The starting design is a nanobody (VHH) of 119 residues, modelled against a bacterial PIN domain-containing protein.

Target sequence: MIYLDTHIVVWLYSGDIGRLSNLSIALINEHDLFVSPIVILELQYLYEIKRITKKASDVIADLSNRIGLEVCNKDFINIITKATNLKWTRDPFDRIIVSNAALGGDVLVTKDQAMLNNYNNSKW

Starting nanobody: DVQLVESGGGLVQAGGSLRLSCAASGFTFSKSYMYWGRQAPGKGREWVSGINRDSDYTAYAKSVKGRFTISRDNAKNTLYLQMNNLKPEDTALYYCARRDISAGRFEYWGQGTQVTVSS

All structures and binding outcomes here are computed, and none has been measured. Numbering runs sequentially along each chain and follows no antibody scheme.

The nanobody sits across target helices and their adjoining loops. Tyr33 in CDR1 and Asn52 and Arg53 in CDR2 meet the target's polar stretch from Asn29 to Asp32, while Tyr57 reaches target Phe34 and Glu70. In CDR3, Arg99 hydrogen-bonds to the target backbone, Ile101 rests on aliphatic side chains, and Phe106 lies against target Arg66. Each variant is made from, and compared with, the best design so far, called the reference.

## Variant 1: position 101

Ile101Leu is predicted to impair binding and is dropped. Isoleucine contacts target Leu12, Ile25 and Ile28. Leucine keeps the backbone hydrogen bond to target Asn29 but trades Ile25 for Ile17, and binder Arg53 loses its backbone bond to target Glu30. Both side chains are hydrophobic and equal in size, so the position of the branch probably matters.

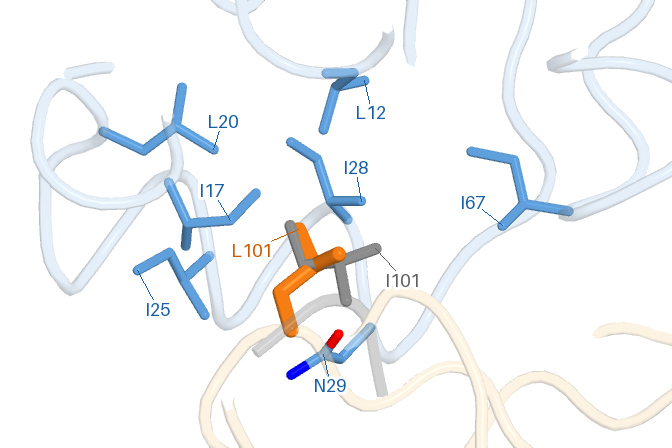
Ile101Leu, with the old side chain gray, the new one orange, and target residues including Leu12, Ile17, Ile25 and Ile28 blue. In every panel, a dashed line is a polar contact in that particular model; the text goes by what most predictions agree on, which may be fewer bonds.

## Variant 2: positions 33, 52 and 53

Tyr33Asn + Asn52Gly + Arg53Asp ranks far lower, with no reliable pose. In the reference these residues cover target Asn29 to Asp32, with Asn52 hydrogen-bonded to Asp32 and Arg53 salt-bridged to Glu30. Smaller side chains and a negative charge plausibly suit this acidic stretch poorly, though their effects cannot be separated.

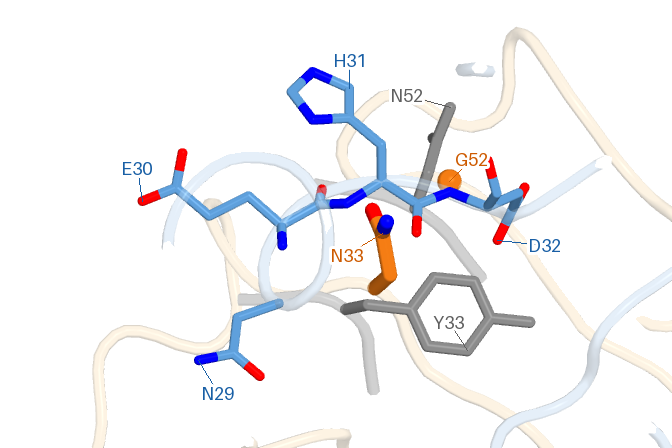
Tyr33Asn and Asn52Gly with target Asn29, Glu30, His31 and Asp32.

## Variant 3: position 106

Phe106Tyr is predicted to improve binding and becomes the reference. Phenylalanine touches only target Arg66, whereas tyrosine also contacts Leu12, Ile17 and Ile67 and hydrogen-bonds to the backbone of Leu12 and Gly15. The added hydroxyl probably anchors the ring at the polar edge of a hydrophobic patch.

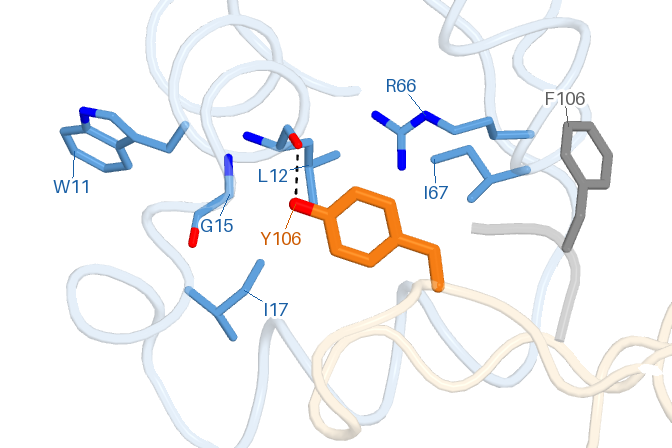
Phe106Tyr near target Leu12, Gly15, Ile17 and Arg66, with the old binder laid onto the new pose.

## Variant 4: positions 53 and 99

With Arg53Leu + Arg99Tyr, the nanobody is predicted to bind much more weakly and cannot be placed with confidence. Leucine cannot replace the salt bridge from Arg53 to target Glu30. Tyrosine lacks the multiple donors with which Arg99 reaches the backbone of target Ile28, His31 and Ile67. Either loss could matter.

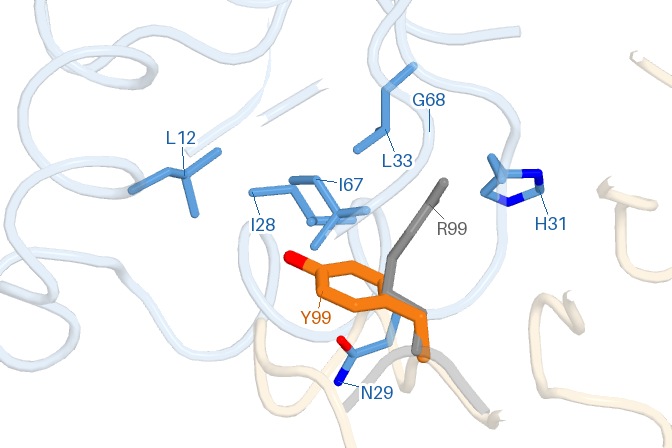
Arg99Tyr near target Ile28, His31 and Ile67, with the variant laid onto the earlier pose.

## Variant 5: positions 57, 99 and 105

Tyr57Arg + Arg99Thr + Arg105Gln ranks higher, and all three substitutions are carried forward. Arg57 forms a salt bridge with target Glu70 where tyrosine offered a hydrogen bond. Thr99 gives up the arginine's backbone bonds for one to target Arg66. Gln105, replacing a residue with no steady contact, bonds to the backbone of target Leu12 and touches Gly15 and Ile17.

The pose also shifts. Binder Tyr33 leaves target Asn29 to His31 and hydrogen-bonds to the backbone of Ser64 and Asn65. The gain may owe as much to this new seating as to any one side chain.

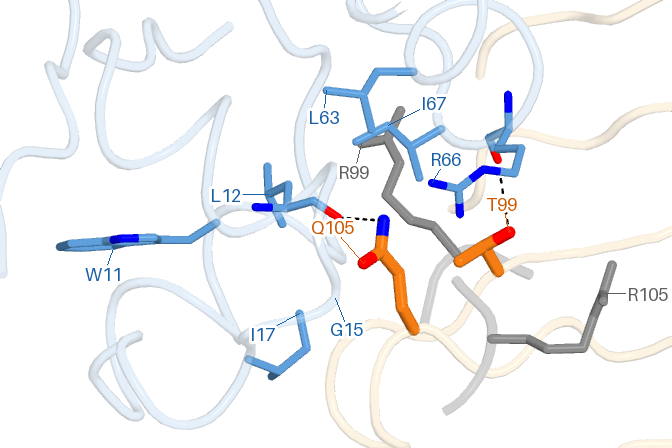
Arg99Thr and Arg105Gln with target Leu12, Gly15, Ile17, Arg66 and Ile67.

## Variant 6: positions 57 and 100

Arg57Tyr + Asp100Ala is predicted to impair binding severely, and its placement is uncertain. The pair removes the charge that meets target Glu70 and the carboxylate that hydrogen-bonds to target Asn29. At least one of these polar links probably helps hold the shifted pose.

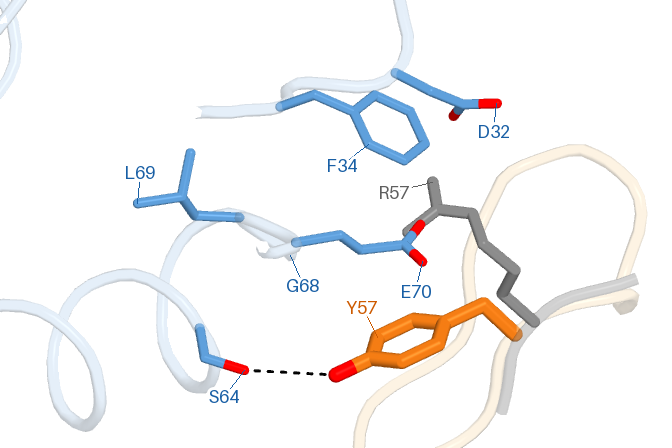
Arg57Tyr with target Asp32, Phe34 and Glu70.

## Variant 7: positions 31, 53 and 105

Lys31Asn + Arg53His + Gln105Tyr ranks lower than the reference. Position 31 only grazes the target either way. Tyr105 keeps the bond to the backbone of target Leu12 and adds one to Arg66. His53 has just a hydrogen bond to target Asp32, where arginine made a salt bridge and bonded to the backbone of Glu30 and His31. That loss may outweigh the new contacts.

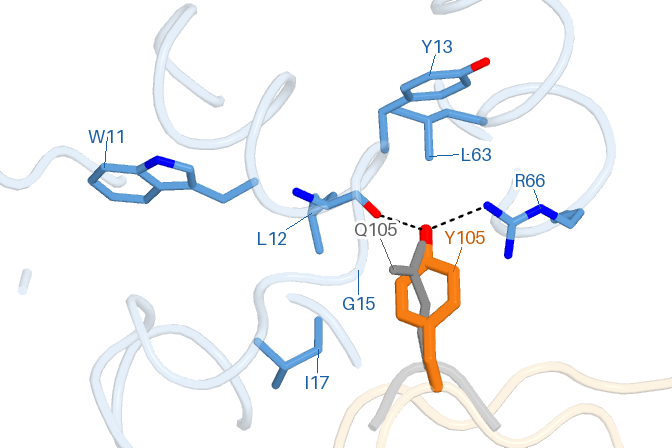
Gln105Tyr with target Leu12, Gly15, Ile17 and Arg66.

## Variant 8: position 54

Asp54Lys leaves predicted binding essentially unchanged and is not kept. Aspartate lies near the like charge of target Asp32, but lysine finds no steady partner, and binder Arg53 loses its bond to the backbone of target Glu30. Any relief of repulsion appears small or offset.

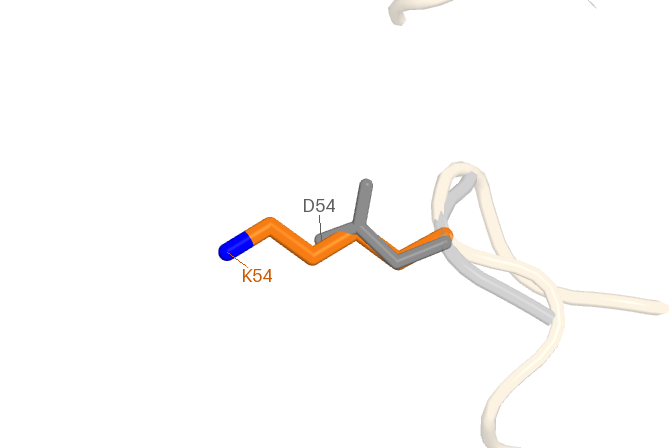
Asp54Lys, with no target residue close enough to be drawn.

## Variant 9: positions 57, 99 and 107

Arg57Tyr + Thr99Arg + Glu107Asp is predicted to bind far more weakly. The salt bridge to target Glu70 disappears, and Arg99 recovers its original backbone partners. The pose shifts, costing binder Tyr33 its bonds to target Ser64 and Asn65. Position 107 stays marginal, so the two reversions are the likelier cause.

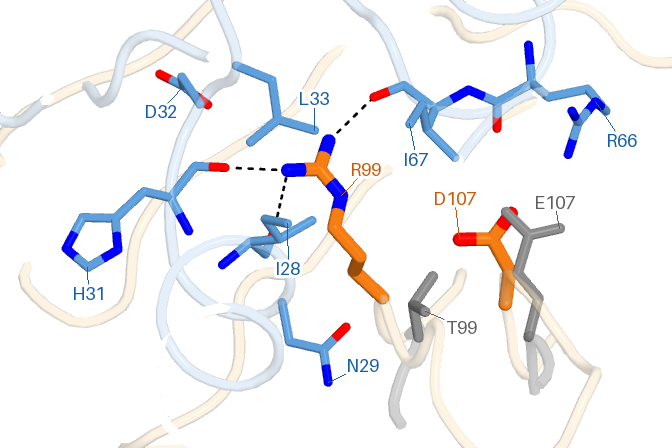
Thr99Arg and Glu107Asp near target Ile28, His31, Arg66 and Ile67, with the old binder laid onto the new pose.

## Variant 10: positions 57, 101 and 102

Arg57Leu + Ile101Leu + Ser102Ala ranks much lower and yields no trustworthy pose. Leu57 cannot pair with the charge of target Glu70, and Leu101 repeats an earlier unfavorable change against target Leu12 and Ile25. Ser102 only brushes the target, so its replacement probably matters less.

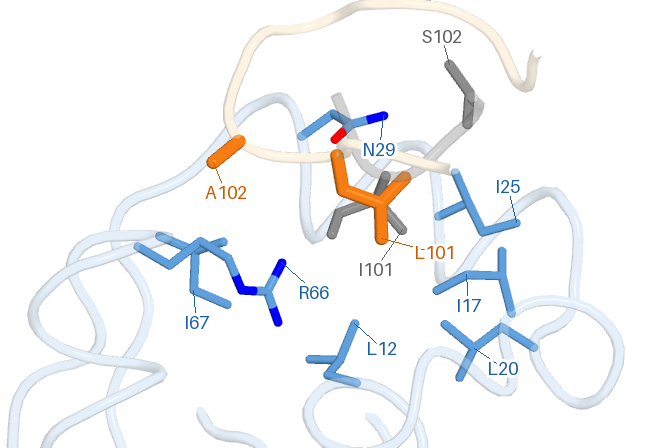
Ile101Leu and Ser102Ala with target Leu12, Ile17, Ile25 and Asn29.

## Variant 11: positions 99 and 104

Thr99Ser + Gly104Ser is predicted to bind more tightly and becomes the reference. Ser99 keeps the hydrogen bond to the backbone of target Arg66 but no longer touches Ile67, and Ser104 makes no steady contact. These local changes do not explain the gain.

Small adjustments elsewhere may contribute. Binder Arg53 gains a bond to the backbone of target Asn29, binder Ile101 reaches target Ile28, and Tyr106 takes over from Gln105 in bonding to the backbone of target Leu12.

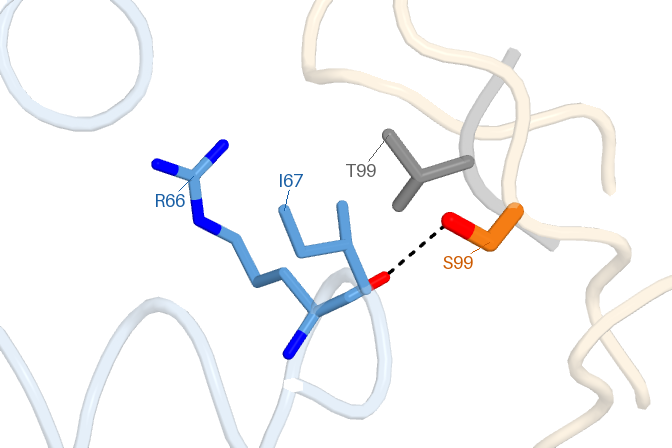
Thr99Ser with target Arg66 and Ile67.

## Variant 12: positions 57, 99 and 106

Arg57Tyr + Ser99Arg + Tyr106Phe is predicted to impair binding greatly. Tyr57 and Arg99 regain their starting contacts, but the pose shifts and binder Tyr33 loses its bonds to target Ser64 and Asn65. Phe106 keeps the ring's contacts without the hydrogen bond to target Leu12. Arginine touches more of the target than serine does, so a richer set of local contacts need not mean a better overall fit.

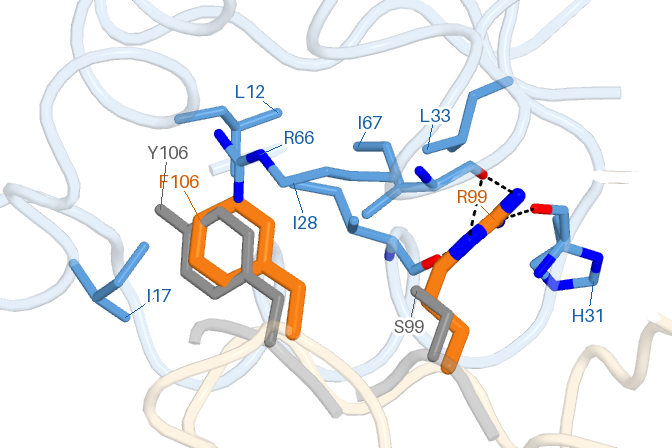
Tyr106Phe and Ser99Arg with target Leu12, Ile28, His31, Arg66 and Ile67.

## Variant 13: positions 33 and 106

Tyr33Asn + Tyr106Lys ranks far lower, and no dependable complex emerges. In the reference, Tyr33 lies along target Ser64 to Gly68, and Tyr106 covers target Leu12, Ile17, Arg66 and Ile67. Neither replacement offers a broad aromatic face, and lysine could bring a like charge near Arg66.

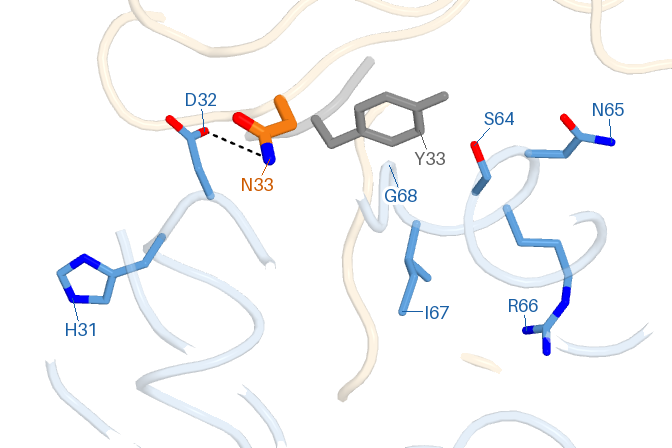
Tyr33Asn with target Ser64, Asn65, Arg66, Ile67 and Gly68.

## Variant 14: position 53

Arg53Leu is predicted to impair binding sharply, leaving the pose unresolved. Arginine forms a salt bridge with target Asp32 and hydrogen-bonds to the backbone of Asn29, Glu30 and His31. A leucine side chain supplies neither charge nor donors. This single substitution isolates the importance of Arg53, most likely through that polar network.

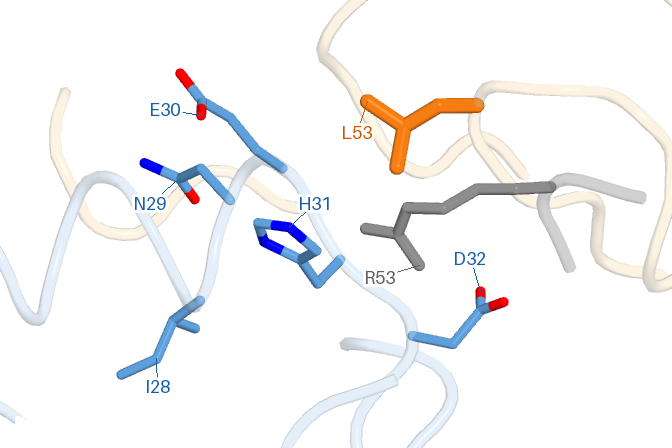
Arg53Leu with target Asn29, Glu30, His31 and Asp32.

## Variant 15: positions 35, 52 and 106

With Tyr35Ile + Asn52Tyr + Tyr106Phe, the design ranks much lower. Ile35 still touches target Arg66. Tyr52 exchanges a hydrogen bond to target Asp32 for one to the backbone of Gly68 and rests against Glu70, while binder Arg57 loses its packing there. Phe106 again lacks the bond to target Leu12. Crowding near Glu70 and the missing hydroxyl are both plausible causes.

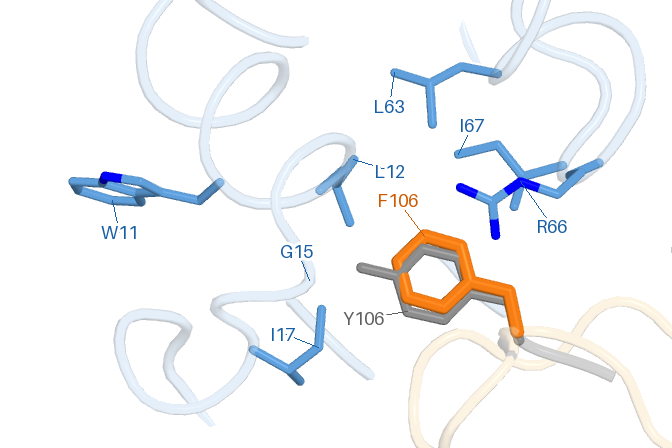
Tyr106Phe with target Leu12, Ile17, Arg66 and Ile67.

## Variant 16: positions 33 and 35

Tyr33Asn + Tyr35Met is predicted to bind far more weakly, with no settled placement. Both tyrosines lean on target Arg66 in the reference, and Tyr33 also bonds to the backbone of target Ser64 and Asn65. Asparagine is probably too short to do the same, although it is never tested alone.

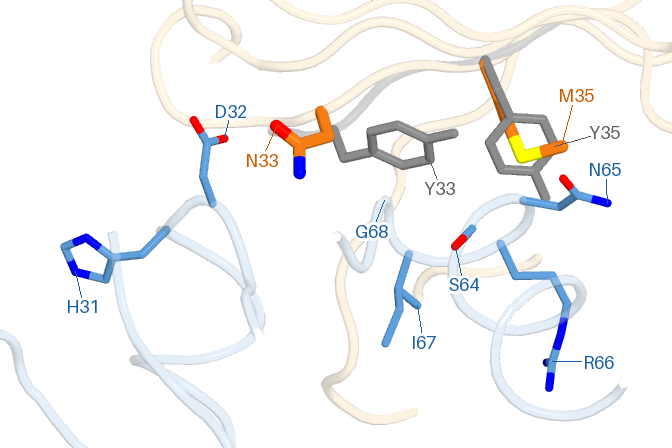
Tyr33Asn and Tyr35Met near target Ser64, Asn65 and Arg66, with the variant laid onto the earlier pose.

## Variant 17: positions 57, 99 and 100

Arg57Tyr + Ser99Arg + Asp100Ala ranks far lower and cannot be reliably positioned. The replaced residues make polar links to target Glu70, Arg66 and Asn29, respectively. Similar changes fare poorly in variants 6 and 9, which suggests that the damage has more than one source.

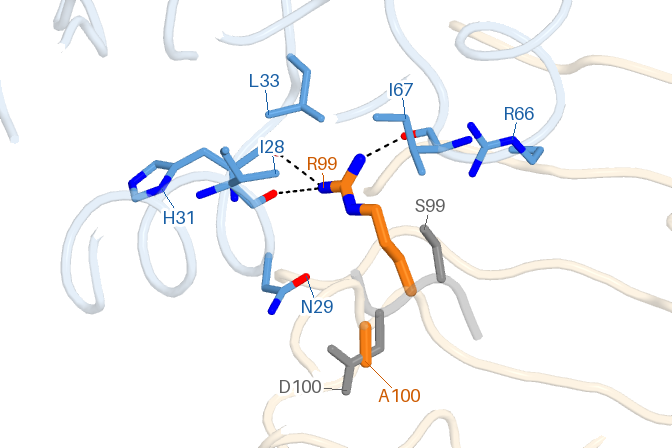
Ser99Arg and Asp100Ala with target Ile28, Asn29, Arg66 and Ile67.

## Variant 18: positions 100, 102 and 106

Asp100Ala + Ser102Lys + Tyr106Gln is predicted to impair binding heavily. Ala100 loses the hydrogen bond to target Asn29, and Lys102 merely skims target Ile17. Gln106 makes no steady contact with the patch that tyrosine covered, and binder Arg53 also loses part of its network. Glutamine can hydrogen-bond, but that apparently does not make up for the ring.

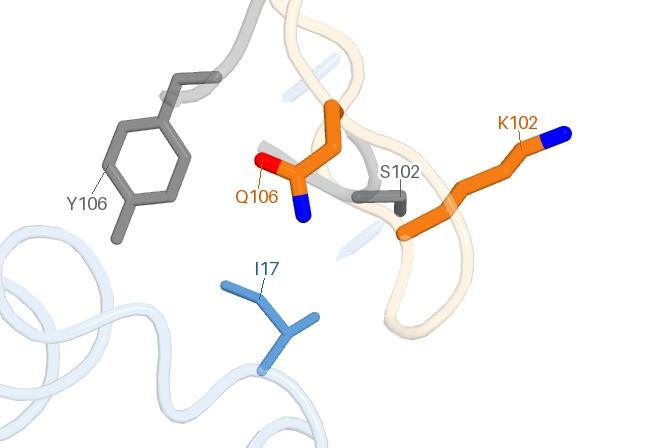
Tyr106Gln and Ser102Lys near target Ile17, with the old binder laid onto the new pose.

## The resulting design

The best design is variant 11, which carries Tyr57Arg + Arg99Ser + Gly104Ser + Arg105Gln + Phe106Tyr. It ranks far higher than the start, and its interface is predicted with confidence.

Final nanobody: DVQLVESGGGLVQAGGSLRLSCAASGFTFSKSYMYWGRQAPGKGREWVSGINRDSDRTAYAKSVKGRFTISRDNAKNTLYLQMNNLKPEDTALYYCARSDISASQYEYWGQGTQVTVSS

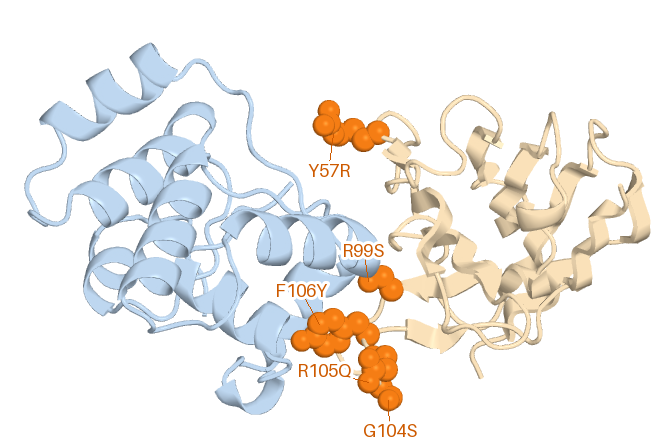
The whole final complex, with the target pale blue, the binder pale orange, and side chains that differ from the start as orange spheres.

## What the target wants from a binder

Toward the target's acidic residues, the predictions favor arginine. Binder Arg53 pairs with target Asp32 and bonds to the nearby backbone, and binder Arg57 pairs with target Glu70. The evidence is direct for position 53, while position 57 is only ever changed alongside others. Positive charge without a partner, as at binder position 54, brings no predicted gain.

On the hydrophobic surface around target Leu12, they favor isoleucine over leucine at binder position 101 and tyrosine over phenylalanine at 106, each supported by a single substitution. Along target Ser64 to Gly68, they favor the binder's aromatic Tyr33 together with a small hydroxyl-bearing residue at 99. Binder Tyr35, Asn52 and Asp100 add contacts to target Arg66, Asp32 and Asn29, respectively, though their separate worth is untested.

The predictions weigh against removing either arginine's charge, replacing the tyrosines at 33 and 106 with non-aromatic residues, and restoring Tyr57 together with Arg99, a pairing that accompanies loss of the favored pose.